The site on this BON domain-containing protein mixes tyrosine rings and leucines with small polar side chains and exposed backbone. An antibody has to cover the greasy surfaces while finding partners for the polar groups it buries. Every structure and binding change here is a computer model's prediction rather than an observation.

Target: MTTHTDDAQSANLVRQTIDGSQLQAWSRAIDVKCEQGTATLRGTLPSYYYKQLLQTLIRDLPGIKRVDNFVEVRTK

Starting antibody: VH: EVQLEQSGAELMKPGASVKISCKATGYTFTDFMSEWIKQRPGHSLEWIGEIEVDIEYIYYNEKVKGKVTFTADASSNTAYMQLSSLTSEDSAVYYCARKSVSNTYWGQGTTLTVSS VL: DIELTQSPATLSVTPGDSVSLSCRASQSRIFLLHWYQQKSHESPRLLIKYASTRASGIPSRFSGSGSGTDFTLSINSVETEDFGVYFCQQDFAFLYTFGGGTKLDIK

Modelled complex:
């Protein structure tokens, strides 16, 4: 097994988690990169609550050791 | 500690409007969402919608669009819900709640009675 | 629309009994299911978040389990203070839905 395979599995799990959650409505506005257990999140969300929810949903997922949350909070 | 104080009980006539307030005291983080919930006697809890008081984020349950308007006063950490064109089906206890990802705080409820 | 069906509607028990309350979702979703307790004349209180995590200050006799469409709240050795109504609740894509509730009564 290689780190590229593990990173791809982590990214897929993060995206599945977002799509199955309350955040599904903004899934296309969230960019996810996973590298060696670090999930880097970018994009926009409409509230600080949802930004914190995103981090909470993914921080305990298998293969995630660190979350770098750079999502910006913007109202429409 | 965070505490939510709602405005008092209201007795209203059909066709009127009413505004319910929910003031938070204590320390409130910016990542709290304010939720509004309706509970009719003998019924379950019904979600009305949410507002984040410090910013212009509001979402209404599609089932209550046109009935409900949310406003807020960020300086006093107070959320408001206005109900319009009241009918007997609006008679309920209305709760506000402030939730973070780790905790939810509930107001004491505001009883609204709409009678002819 | 997601519907949450709770069963039984009423459960009569004696203090010290252990009980399980059921919540079934009409669609399979990731565990954004929460449990609330509402005692007579009080506002609801969060018990379990994200299917299985106890909220702060909730006694260990309360536990949650389940995934997909079937979720369970368990109360091990019911105490007199536990009587009241229990609601499950989920949130998905602007669908903030509560179940109909299970009333836990003293026998």
């Amino acid at each position: 097994m290689t780190t590229h395979t593990d990173d791809a599995q982590s990214a897929n799990l993060v995206r599945q988690t977002i799509d199955g959650s309350q955040l599904q409505a903004w899934s296309r506005a969230i960019d996810v990169k996973c590298e060696q257990g670090t999930a880097t999140l970018r994009g926009t969300l409409p509230s600080y609550y949802y930004k914190q929810l995103l981090q909470t949903l993914i921080r305990d997922l298998p293969g995630i050791k660190r979350v770098d949350n750079f999502v910006e909070v913007r109202t429409k | 500690e965070v505490q939510l104080e709602q405005s008092g009980a209201e007795l209203m006539k059909p066709g009127a409007s009413v505004k319910i307030s929910c003031k938070a005291t204590g320390y409130t983080f910016t990542d709290f969402m304010s939720e509004w919930i309706k509970q009719r006697p003998g019924h379950s809890l019904e979600w009305i919608g949410e507002i984040e008081v410090d910013i212009e984020y509001i979402y209404y349950n599609e089932k209550v669009k046109g009935k409900v308007t949310f406003t807020a006063d960020a300086s006093s950490n107070t959320a408001y819900m206005q109900l319009s064109s009241l009918t007997s089906e609006d008679s309920a206890v209305y709760y506000c709640a402030r939730k973070s990802v780790s905790n939810t705080y509930w107001g004491q409820g505001t009883t609204l009675t709409v009678s002819s | 629309d997601i519907e949450l069906t709770q069963s039984p509607a009423t459960l009569s028990v004696t203090p010290g009994d252990s009980v399980s309350l059921s919540c079934r979702a009409s669609q399979s979703r990731i565990f954004l299911l929460h449990w609330y307790q509402q005692k007579s004349h009080e506002s609801p209180r969060l018990l379990i978040k994200y299917a299985s995590t106890r909220a702060s200050g909730i006694p260990s006799r309360f536990s949650g389990s389940g995934s997909g469409t079937d979720f369970t709240l368990s109360i091990n050795s019911v105490e007199t203070e536990d009587f009241g109504v229990y609601f499950c609740q989920q949130d998905f894509a602007f669908l903030y839905t509560f179940g109909g509730g299970t009333k836990l009564d003293i026998k």

Positions run sequentially along each chain, not by an antibody numbering scheme. Each design edits the parent, the best design so far.

## Design 1

Problem: What follows from K to R at heavy-chain position 99, with D to S at light-chain position 91?

Solution: The predicted effect is strongly negative. In the parent, K99 rests against target Y49 and D91 hydrogen-bonds to target Q22. The variant has no reliable binding pose, and either edit could be responsible. The starting antibody remains the parent.

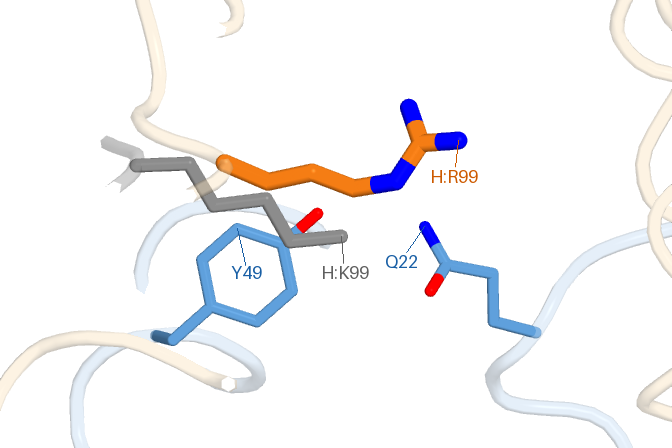
K to R at heavy-chain position 99 near target Q22 and Y49, with the old side chain gray, the new one orange and the target blue. Here and below, any dashes link polar atoms that lie close in one sampled model; the text counts only contacts that most of the models share.

## Design 2

Problem: What does D to T at light-chain position 91 do alone?

Solution: This is expected to be a much weaker binder, and the edit is dropped. No dependable pose emerges. Threonine, like serine, replaces a carboxylate with a hydroxyl, which may fail to support the contact with target Q22.

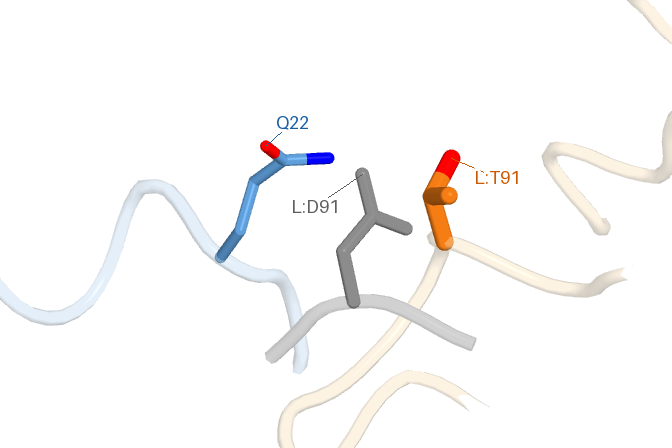
D to T at light-chain position 91, beside target Q22.

## Design 3

Problem: How do D to E at heavy-chain position 54, Y to L at heavy-chain position 57 and F to Y at light-chain position 94 combine?

Solution: Their predicted effect is strongly negative, so the parent stays. D54 has no stable target contact, Y57 lies against target P46, S47 and Y50, and F94 against target A25 and W26. With no trustworthy new pose, the cause is unclear.

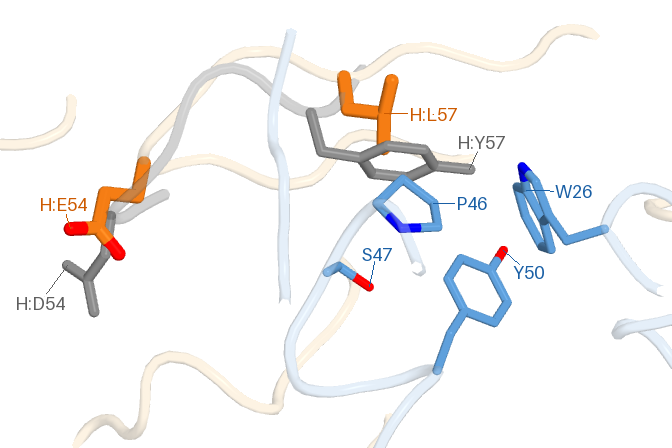
The edits at heavy-chain positions 54 and 57, with target W26, P46, S47 and Y50.

## Design 4

Problem: What about E to L at heavy-chain position 52, with F to Y at light-chain position 94?

Solution: A much weaker binder is expected, and neither edit is kept. E52 hydrogen-bonds to target S47 and the backbone of target Y48 and Y49. Leucine's side chain cannot do this, a plausible reason that no convincing pose appears, though the edit is not isolated.

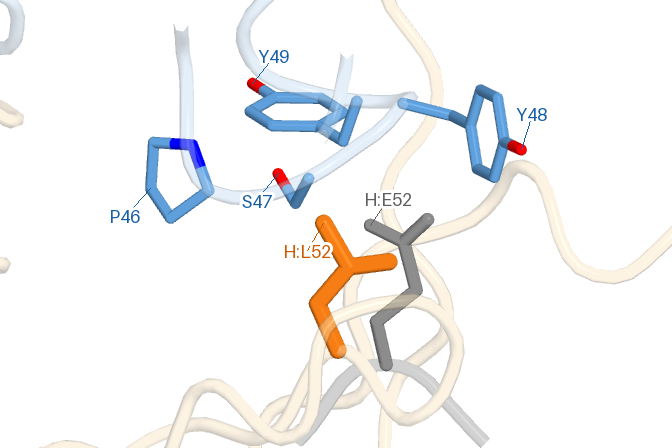
E to L at heavy-chain position 52, laid onto the parent's pose beside target S47, Y48 and Y49.

## Design 5

Problem: The heavy chain takes M to V at position 33, Y to L at position 57 and V to I at position 101. What results?

Solution: The predicted effect is negative, leaving the parent in place. M33 and Y57 both touch target Y50, while V101 meets target Q52, L53 and T56. Reshaping all three at once may spoil the fit, but the new pose is too uncertain to tell.

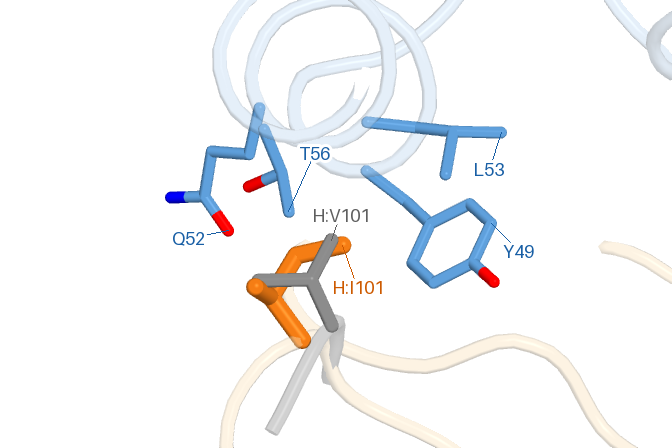
V to I at heavy-chain position 101, near target Y49, Q52, L53 and T56.

## Design 6

Problem: How does K to R at heavy-chain position 99 fare with L to M at light-chain position 32 and L to P at light-chain position 95?

Solution: This is expected to be a stronger binder and becomes the parent. R99 keeps lysine's packing on target Y49 and adds hydrogen bonds to target Y49 and Y50, as its broad guanidinium group allows. Flexible M32 retains target S21 and reaches target L53. Position 95 makes no lasting contact before or after, but light-chain F92 gains a backbone hydrogen bond to target Q24. No edit can claim sole credit.

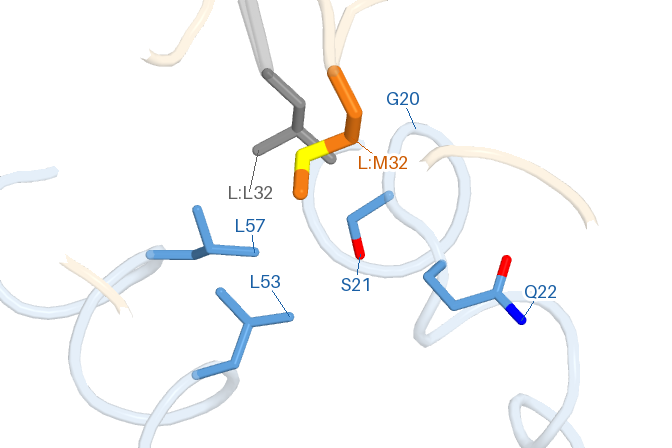
L to M at light-chain position 32, near target S21, Q22, L53 and L57.

## Design 7

Problem: What comes of I to F at heavy-chain position 55, Y to N at light-chain position 50 and F to K at light-chain position 94?

Solution: The predicted effect is negative, and all three are discarded. F55 loses isoleucine's contacts with target S47, Y48 and T75. N50 gives up a faint touch on target L53 and L57. K94 only grazes the target, where phenylalanine packed against target Q22 and W26. Heavy-chain E52 also loses hydrogen bonds, so the cost is probably shared.

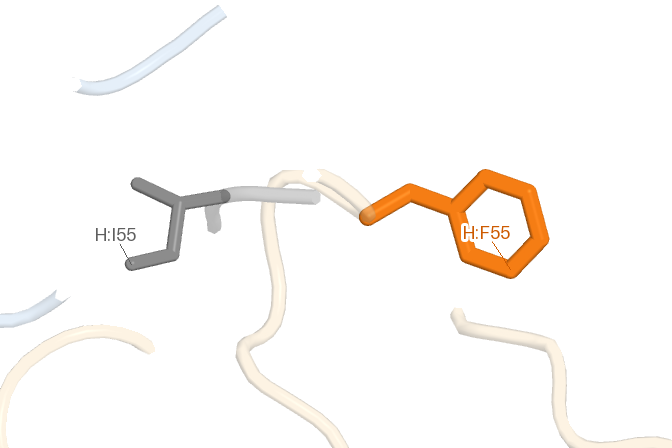
I to F at heavy-chain position 55, with the old binder laid onto the new pose and no target residue close enough to draw.

## Design 8

Problem: What happens with V to P at heavy-chain position 101 and Y to L at light-chain position 96?

Solution: Predicted binding is about unchanged, so the parent stands. P101 keeps target Y49 and Q52 but loses target L53 and T56. Lacking a hydroxyl, L96 forfeits the hydrogen bond to target Y50 and only brushes target Q22. The pose shifts, and new packing on target W26, T56 and L57 may compensate.

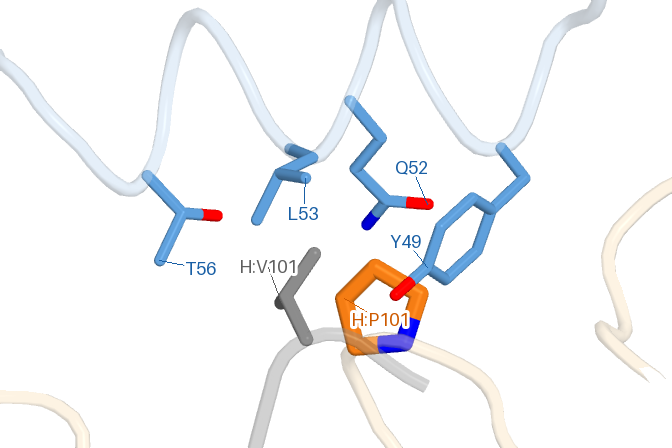
V to P at heavy-chain position 101, near target Y49, Q52, L53 and T56.

## Design 9

Problem: What does Y to L at heavy-chain position 57 do alone?

Solution: The predicted effect is positive, giving a new parent. Leucine keeps target P46 and Y50 while releasing target S47. Several heavy-chain hydrogen bonds disappear, but packing grows: heavy-chain I55 reaches target P46, light-chain M32 target L57, and light-chain Y50 target T56. The smaller side chain may let the surfaces settle together. Designs 3 and 5 carry this edit too, but with companions and a different parent.

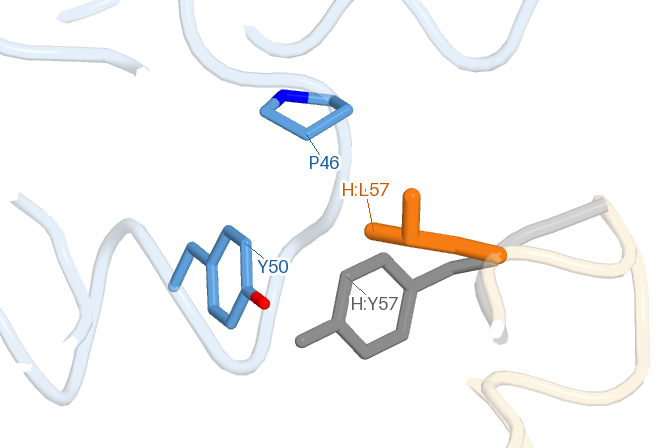
Y to L at heavy-chain position 57 near target P46 and Y50, with the old binder laid onto the new pose.

## Design 10

Problem: How do M to V at heavy-chain position 33 and F to H at light-chain position 31 combine?

Solution: A stronger binder is expected, and both edits carry forward. V33 keeps target Y49 but leaves target Y50. Where phenylalanine skimmed target L61, H31 lies against target D60, and its polar ring plausibly suits that acid. Heavy-chain E52 regains its hydrogen bond to target S47, and light-chain R29 meets target L13. Either edit may drive the gain.

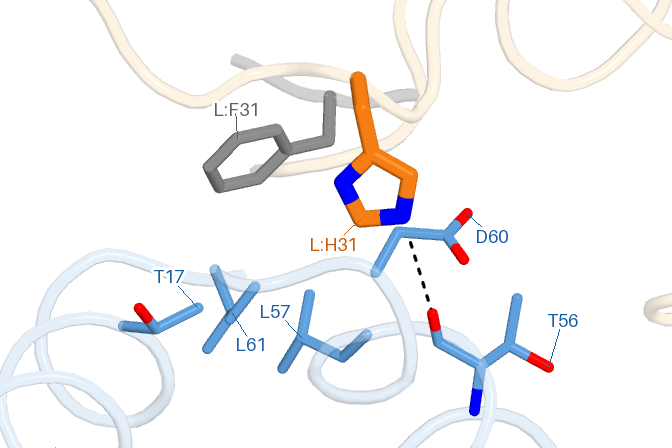
F to H at light-chain position 31, near target L57, D60 and L61.

## Design 11

Problem: What follows from H to S at light-chain position 31?

Solution: The predicted effect is strongly negative, so histidine stays. Serine loses target D60, and nearby light-chain R29 loses target L13. Polarity alone seems insufficient: the side chain probably needs a ring's reach.

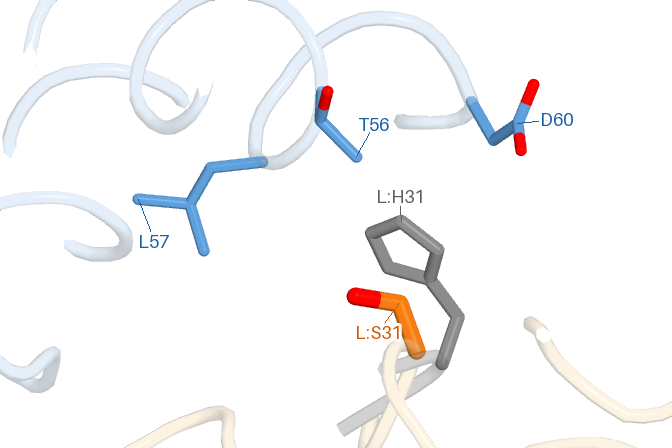
H to S at light-chain position 31, near target T56, L57 and D60.

## Design 12

Problem: What about V to I at heavy-chain position 101, with A to S at light-chain position 93?

Solution: This is expected to be a weaker binder and is set aside. The larger I101 adds target T56 to Q52 and L53, while S93 touches target S21 as alanine did. Heavy-chain E52 loses its packing on target Y49, and light-chain R29 on target L13, but these contacts do not clearly explain the decline.

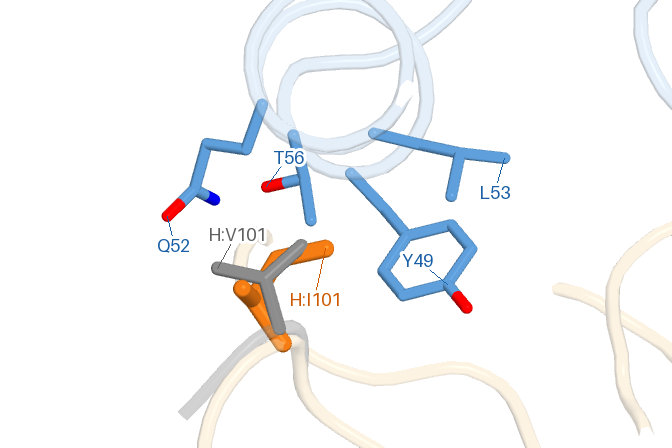
V to I at heavy-chain position 101, beside target Q52, L53 and T56.

## Design 13

Problem: What does F to Y at light-chain position 94 do alone?

Solution: The predicted effect is roughly neutral, and the parent is retained. The ring still meets target Q22, and its new hydroxyl hydrogen-bonds to target Y50. The two packing losses of design 12 recur, perhaps offsetting that bond. This neutrality casts suspicion on the companion edits in designs 3 and 4, although their parent differs.

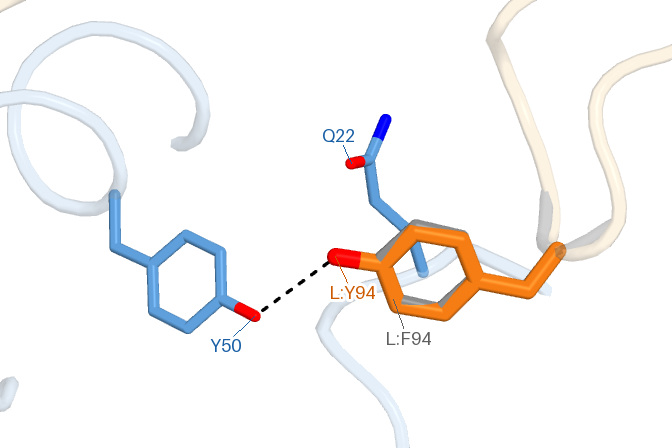
F to Y at light-chain position 94, beside target Q22 and Y50.

## Design 14

Problem: How does L to W at heavy-chain position 57 fare?

Solution: A weaker binder is expected, so leucine remains. Tryptophan keeps target Y50 but trades target P46 for W26, and heavy-chain E50 regains a hydrogen bond to target Y50. Leucine is now favored over both tyrosine and tryptophan, suggesting that a compact side chain fits best here.

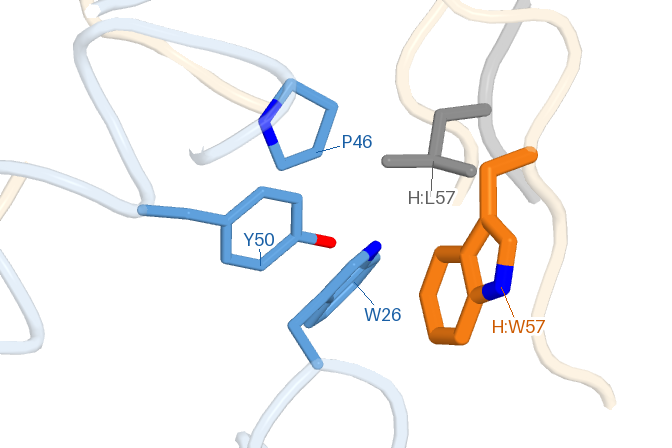
L to W at heavy-chain position 57, near target W26, P46 and Y50.

## Design 15

Problem: What comes of E to S at heavy-chain position 52, Y to F at light-chain position 50 and F to S at light-chain position 92?

Solution: The predicted effect is strongly negative, and the parent stays. E52 hydrogen-bonds to target S47, light-chain Y50 touches target T56, and F92 spans target T17, G20, S21 and L57. Serine probably replaces neither glutamate's reach nor phenylalanine's broad face, but without a credible pose the blame cannot be divided.

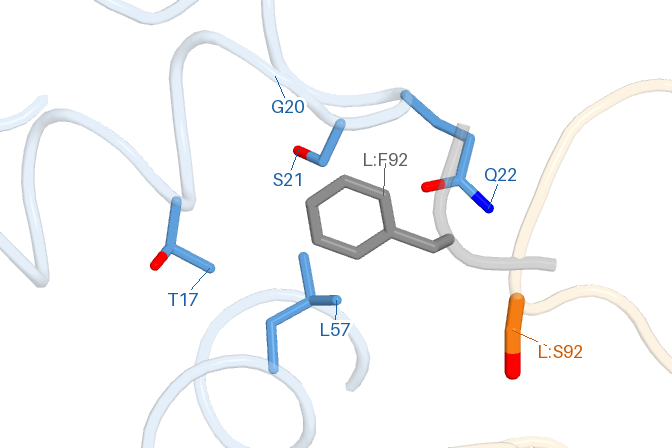
F to S at light-chain position 92, near target T17, G20, S21, Q22 and L57.

## What the target asks of a binder

Design 10 is the best overall, with a confidently modelled interface and much stronger predicted binding than the start. It carries heavy-chain V33, L57 and R99 and light-chain H31, M32 and P95.

Final antibody: VH: EVQLEQSGAELMKPGASVKISCKATGYTFTDFVSEWIKQRPGHSLEWIGEIEVDIELIYYNEKVKGKVTFTADASSNTAYMQLSSLTSEDSAVYYCARRSVSNTYWGQGTTLTVSS VL: DIELTQSPATLSVTPGDSVSLSCRASQSRIHMLHWYQQKSHESPRLLIKYASTRASGIPSRFSGSGSGTDFTLSINSVETEDFGVYFCQQDFAFPYTFGGGTKLDIK

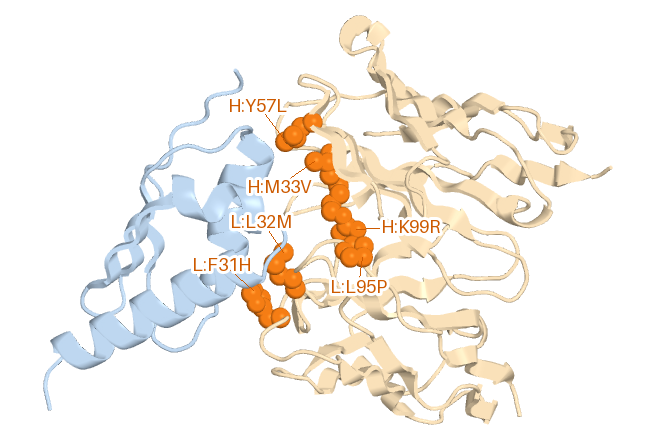
The final complex, with the target pale blue, the binder pale orange and side chains that differ from the start as orange spheres.

On the heavy chain, the predictions favor aliphatic side chains: L57 against target P46 and Y50, V33 against target Y49, I55 against target P46 and T75, and V101 against target Q52 and L53. E52 supplies a polar partner for target S47. Of these positions, only 57 is tested alone.

On the light chain, they favor histidine at 31 beside target D60 and aspartate at 91 near target Q22, although the final hydrogen bond there involves backbone. F92 provides broad packing and a backbone hydrogen bond to target Q22, M32 covers target L57, and position 94 accepts phenylalanine or tyrosine.

The predictions argue against small hydroxyl side chains at light-chain 31 and 91, bulky rings at heavy-chain 57 and, less certainly, replacing heavy-chain E52 or light-chain F92. An added hydrogen bond does not by itself mean stronger predicted binding.